# Tuning a helical minibinder against HicA

The target was the HicA protein of *Syntrophobacter fumaroxidans*. Its binding site spanned exposed strands, a neighboring loop and the face of a helix.

Target sequence: MDGCTMNEEEGLDPAQRRTLYEILENSFRAKSGWDKVEGLFRALGAGFADNGDSRIQVFLNDVVAVFHRPYTQKEIHKGALMSVKRFLIQAGVAKPGE

Starting minibinder, 93 residues: MSAAERRRLRRRLRRLRRRMLRAAEAEEAGADTEEEFLDIFYEFQSIIAEVGASEAESLLKEVYADEDDGDELDEFFAIYYDLVNEYVNAINQ

Computed backbone of the complex, before any changes:
């Protein structure tokens, strides 16, 4: 039996898939949104280097980016979400429906 | 780090906070702020070179907390790390 699958999305539950698509559509507005983004990264198989309280280096599919773990429970700042979106696209995780 | 050095760095960081708040407000109002964000980026990098990233980030957090600006601190780092990812840590061009 062929095991050919889309590795990036098969490990995601429905809420994580919604988060992914909302990020790609620039519509993600959840409170404590970083926890959801971090959970999404982990489900996608990302590696983390966390040597500081607020700085997180994330590695996925040979792509690396650095993010700030927010101190507040507000929505993720739109600049940080743009960095998340670019990271996911560069890592080849999702190609939004053309 | 000496108490005097800490006070000097905190003064620099308070000025840097004000610059970022002004730049972010100007961007919201439609001004072209890319050069100012880069200037802020390089100034923070200079402080990092003096005391290391962990100490610089800790001092900046203290400076913002003194002003009850927690949301704005997350904004600072969002802008700062976006530039890190674009210019110095290359998101694979």
């Amino acid at each position: 039996m062929d095991g050919c699958t889309m590795n990036e999305e098969e490990g995601l539950d429905p809420a994580q898939r919604r988060t992914l698509y909302e990020i790609l559509e620039n519509s993600f507005r959840a409170k404590s949104g970083w926890d959801k983004v971090e959970g999404l990264f982990r489900a996608l198989g990302a590696g983390f280097a966390d040597n500081g309280d607020s700085r997180i280096q994330v590695f996925l599919n040979d792509v690396v980016a650095v993010f700030h773990r927010p101190y507040t429970q507000k929505e993720i700042h739109k600049g940080a979400l743009m960095s998340v979106k670019r990271f996911l696209i560069q890592a080849g995780v999702a190609k939004p429906g053309e | 780090m000496s108490a005097a050095e800490r006070r000097r760095l905190r003064r620099r960081l308070r000025r840097l906070r004000r610059r970022m708040l002004r730049a972010a407000e100007a961007e919201e109002a439609g001004a072209d702020t890319e050069e100012e964000f880069l200037d802020i980026f390089y100034e923070f990098q200079s402080i990092i070179a003096e005391v290391g990233a962990s100490e610089a980030e800790s001092l900046l957090k203290e400076v913002y907390a003194d002003e009850d600006d927690g949301d704005e601190l997350d904004e600072f780092f969002a802008i700062y790390y976006d530039l890190v990812n674009e210019y110095v840590n290359a998101i694979n061009q």

All structures and binding effects described here were computed, not measured.

Most starting contacts came from the binder's helix 4. Its Asp74 hydrogen-bonded to target His68 and Thr72, Tyr81 lay against target Arg55, Val66 and His68, and Asp82 formed a salt bridge with target Arg86. Each design was made from, and compared with, the best one so far, called the baseline.

## Helix 4 and the target surface beneath it

From what the model said, Asn85Ile in helix 4 likely diminished binding. Binder Asn85 had rested on target Ala65 and Val66 and hydrogen-bonded to the Val66 backbone. The variant gave no reliable pose, but isoleucine's side chain cannot make that bond, which may explain the loss.

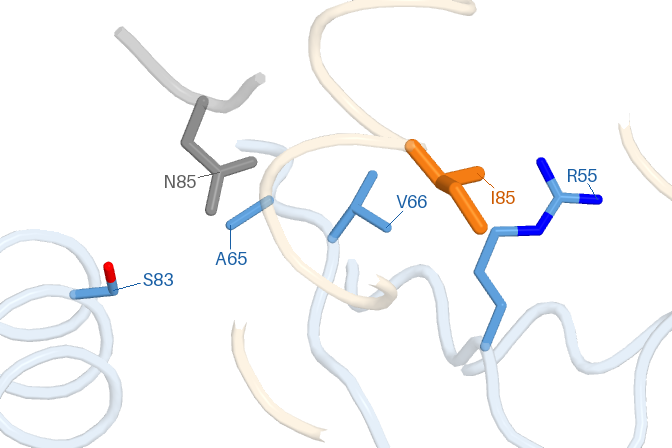
Asn85Ile laid onto the earlier pose near target Arg55, Ala65, Val66 and Ser83, with the old side chain gray, the new one orange and target residues blue. Throughout, dashed lines are the polar contacts of just the one model drawn; the text follows the consensus of the predictions, so the two can differ.

Gly70Glu/Glu86Val, toward opposite ends of helix 4, was set against the baseline, and its predicted binding was superior. Before and after, binder position 70 only grazed target Thr72, and position 86 only grazed target Arg86. These contacts did not explain the gain, and neither substitution was tested alone. This design became the baseline.

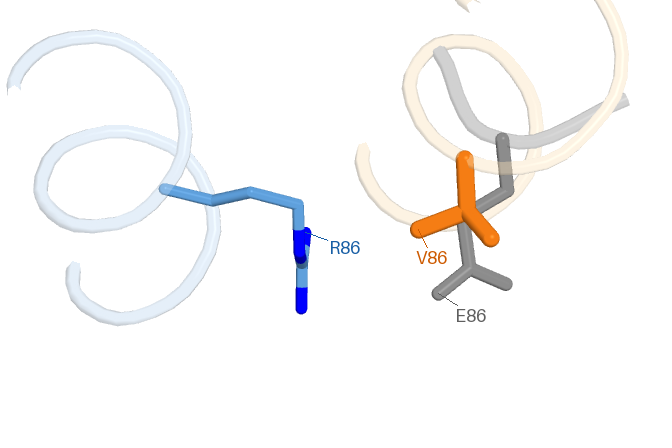
Glu86Val beside target Arg86.

Benchmarked against the new baseline, Ala78Asp ranked far lower for predicted binding. Binder Ala78, midway along helix 4, had nestled against target His77 and Ala80, and the variant could not be placed with confidence. A spot suited to a methyl group probably lacked both the room and the water that a carboxylate needs.

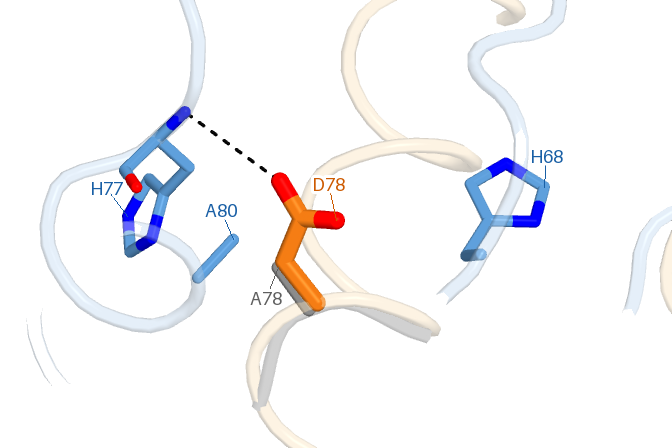
Ala78Asp with target His68, His77 and Ala80.

The modelled outcome of Glu75Thr was an essentially unchanged complex stability. Binder Glu75 had both touched and hydrogen-bonded to target His77, whereas the shorter threonine kept only the packing. Elsewhere, binder Glu27 settled against target Lys78, and binder Ile91 against target Ala65. Either the hydrogen bond mattered little or these contacts may have offset its loss. The baseline kept Glu75.

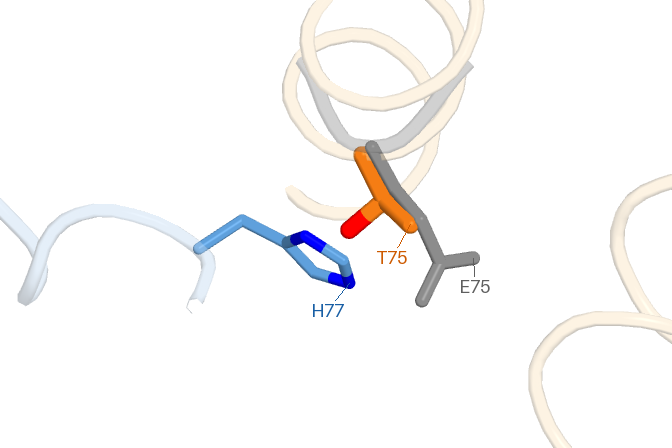
Glu75Thr beside target His77.

With Phe41Tyr/Ala78Asp, predicted binding went down sharply. Binder Phe41, in helix 2, had made no lasting target contact, and the variant had no dependable pose. Aspartate at 78 had already caused a large loss alone, so the tyrosine's effect could not be read.

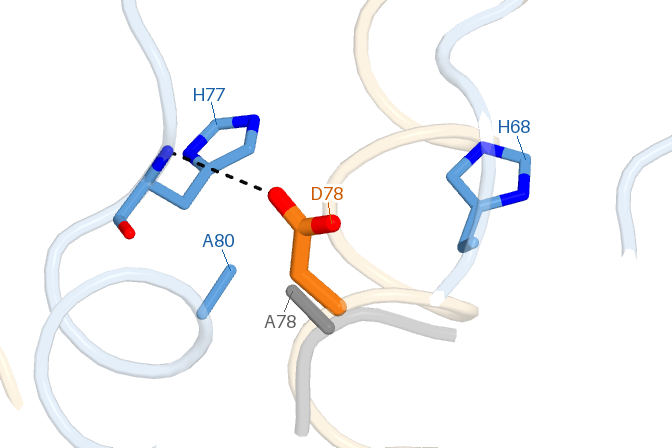
The Ala78Asp substitution among target His68, His77 and Ala80.

## The flanking helices and the target's Tyr71 loop

According to the model, Glu27Thr/Glu28Arg in helix 1 likely had little effect on binding. Binder Glu27 had brushed target Lys78, and Glu28 had formed a salt bridge with it. Neither replacement held a steady contact. The bridge was apparently dispensable, as ion pairs exposed to water often are, and the baseline stayed.

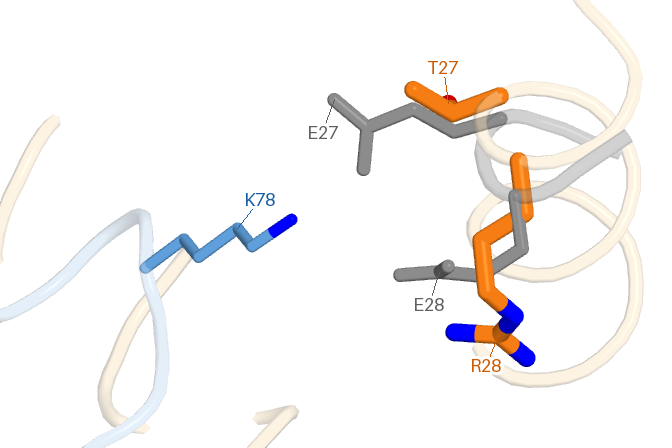
Glu27Thr/Glu28Arg with target Lys78.

When Glu62Asp/Ala78Asp was set against the baseline, its computed binding was far inferior. Binder Glu62, in helix 3, had no persistent target contact, and no trustworthy pose emerged. Putting aspartate against target His77 and Ala80 was again a sufficient likely cause.

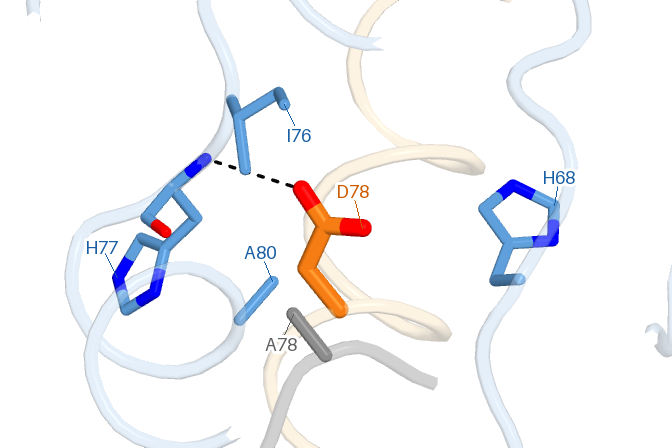
Ala78Asp with target His68, Ile76, His77 and Ala80.

Compared with the baseline, Leu73Phe in helix 4 ranked much lower for predicted binding. Binder Leu73 had leaned on target Tyr71, while the variant had no convincing placement. Both side chains are hydrophobic, so the likely problem was shape: a larger, rigid ring may not fit where a branched chain did.

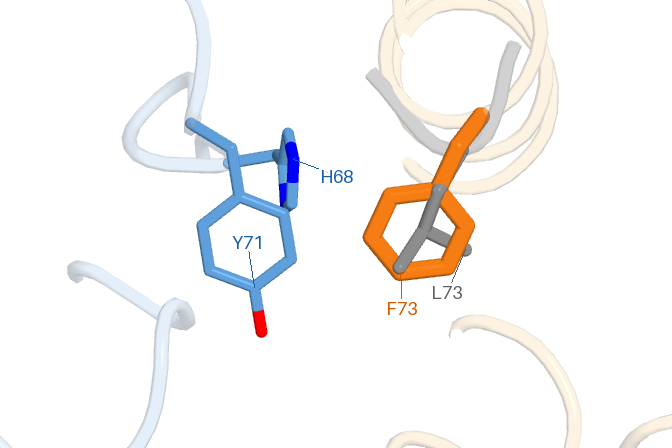
Leu73Phe near target His68 and Tyr71.

The predicted outcome of Lys61Phe/Phe77Thr was a greatly destabilized complex. Binder Lys61, in helix 3, had lain against target Tyr71, and Phe77, in helix 4, against target His68. The new contacts could not be established. Threonine offers less surface than phenylalanine and suits helices poorly, but either substitution could have contributed.

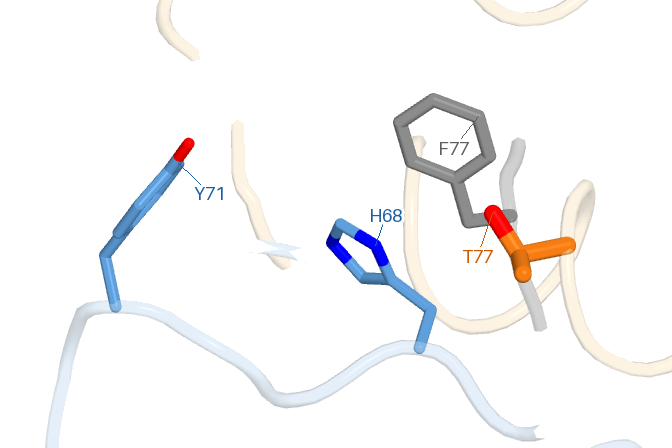
Phe77Thr near target His68 and Tyr71.

## The binding face of helix 4 and its neighbors

For Glu28Gly/Ala78Lys, modelled binding fell steeply. The variant, which lacked a reliable pose, gave up binder Glu28's bridge to target Lys78 and put a long, charged chain where alanine had met target His77 and Ala80. Since the bridge had seemed expendable, crowding at binder position 78 was the likelier cause, though glycine could also have weakened helix 1.

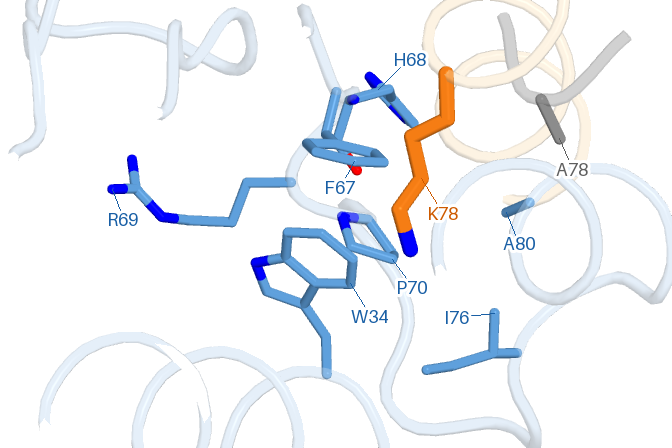
Ala78Lys laid onto the earlier pose, with target residues including Phe67, His68, Ile76 and Ala80.

The model indicated that Asn85Gly likely diminished binding severely. In the baseline, binder Asn85 touched target Ala65 and hydrogen-bonded to target Ser83 and the Val66 backbone. The variant could not be positioned reliably. Like isoleucine, glycine lacks the side-chain amide, suggesting that those bonds mattered, and it may also have cost packing and helix stability.

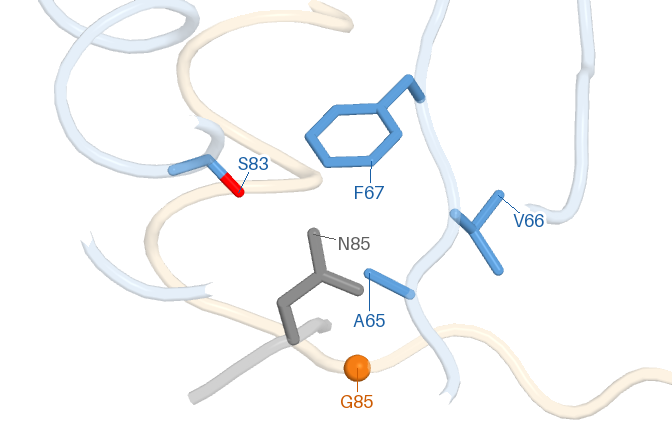
Asn85Gly laid onto the earlier pose beside target Ala65, Val66, Phe67 and Ser83.

Set against the baseline, Phe77Arg showed far inferior predicted binding. Binder Phe77 had pressed against target His68, and the arginine design yielded no clear pose. This substitution isolated position 77, and suggested that a flexible, charged chain could not replace the nonpolar ring.

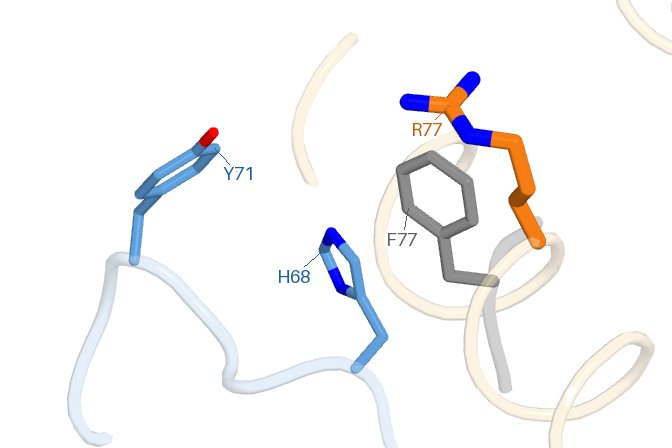
Phe77Arg with target His68 and Tyr71.

Benchmarked against the baseline, Lys61His ranked lower for computed binding. Binder Lys61 had contacted target Tyr71, but the histidine's placement was uncertain. Lysine's long chain can lie along an aromatic ring, which a shorter, stiffer residue perhaps could not do from helix 3.

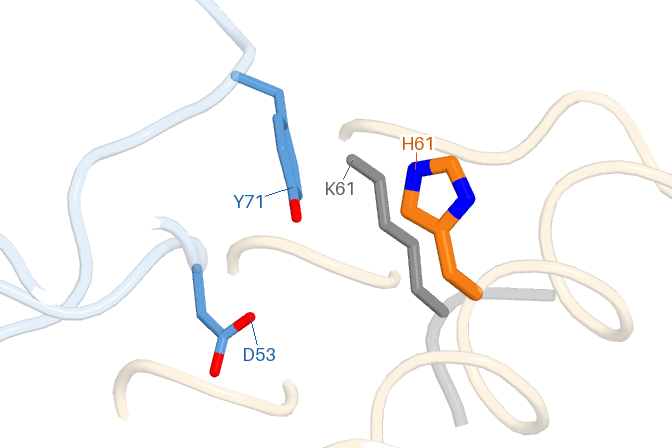
Lys61His with target Asp53 and Tyr71.

Lys61Trp/Ala78Met was predicted to destabilize the complex greatly. Both substitutions added bulk, one facing target Tyr71 and the other target His77 and Ala80, and no credible pose resulted. Methionine is uncharged, so size alone might have been a problem at binder position 78, but the accompanying tryptophan left that unproven.

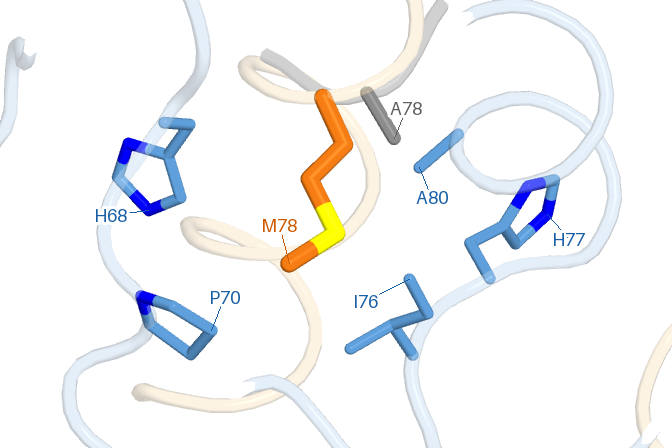
Ala78Met among target His68, Pro70, Ile76, His77 and Ala80.

## The rim of the interface

With Glu70Val/Gln93Met, predicted binding stayed about where it was. Valine at binder position 70 sat against target Thr72, which glutamate had only skimmed. At the binder's C terminus, methionine lost glutamine's faint contact with target Val64. The closer packing brought no evident net benefit, and neither substitution was kept.

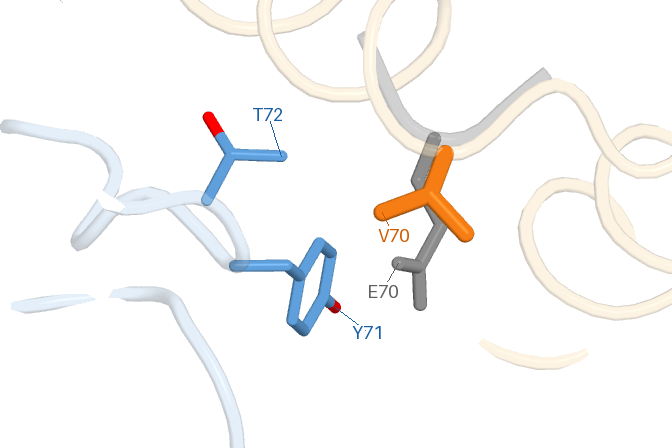
Glu70Val beside target Tyr71 and Thr72.

From what the model said, Met20Tyr in helix 1 likely enhanced binding greatly. Binder Met20 had made no steady target contact, whereas the tyrosine lay on target Gly79. Having no side chain, glycine leaves a flat patch that an aromatic ring can cover.

The pose also shifted. Binder Leu21 met target Lys78, and binder Ala24 and Glu25 reached target Phe28. Meanwhile, binder Lys61 left target Tyr71, and binder Ala78 and Ile79 left target His77. The gain plausibly came from recruiting helix 1 as a second binding surface, and this design became the baseline.

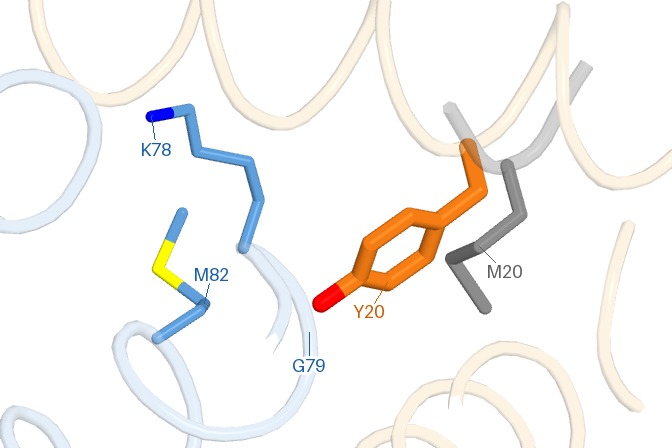
Met20Tyr with target Lys78, Gly79 and Met82, the old binder laid onto the new pose.

## The whole interface

The best design overall carried Met20Tyr/Gly70Glu/Glu86Val. It ranked far above the start for predicted binding, with a confidently modelled interface.

Final sequence: MSAAERRRLRRRLRRLRRRYLRAAEAEEAGADTEEEFLDIFYEFQSIIAEVGASEAESLLKEVYADEDDEDELDEFFAIYYDLVNVYVNAINQ

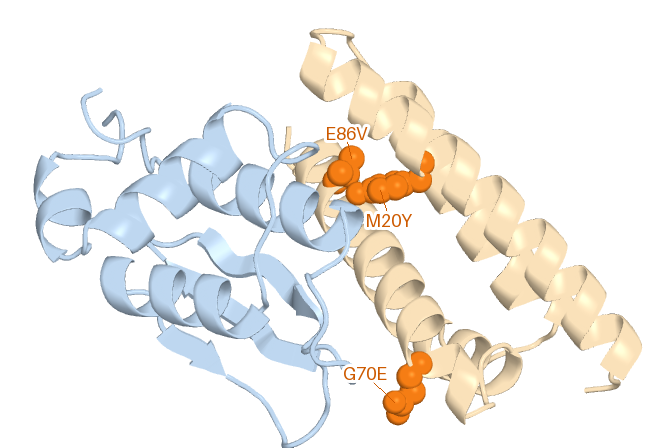
The final complex, with the target pale blue, the binder pale orange and side chains that differ from the start as orange spheres.

The predictions favored keeping the binding face of helix 4: leucine at 73 against target Tyr71, phenylalanine at 77 against target His68, a small alanine at 78 against target Ala80, and asparagine at 85 bonding to the target's Val66 backbone. Binder Asp74, Tyr81 and Asp82 held their main contacts in both the starting and final models, but were never varied.

On helix 1, the predictions favored tyrosine at 20 over target Gly79. Binder Glu27 and Glu28 had seemed replaceable, yet in the shifted pose they formed salt bridges with target Arg86 and Lys85, respectively. Lessons from the earlier pose, including the preference for lysine at binder position 61 and the tolerance at 70 and 75, may therefore not carry over.

The binder changes to avoid, by these predictions, were charge and probably bulk at 78, phenylalanine at 73, loss of the ring at 77 and loss of the amide at 85.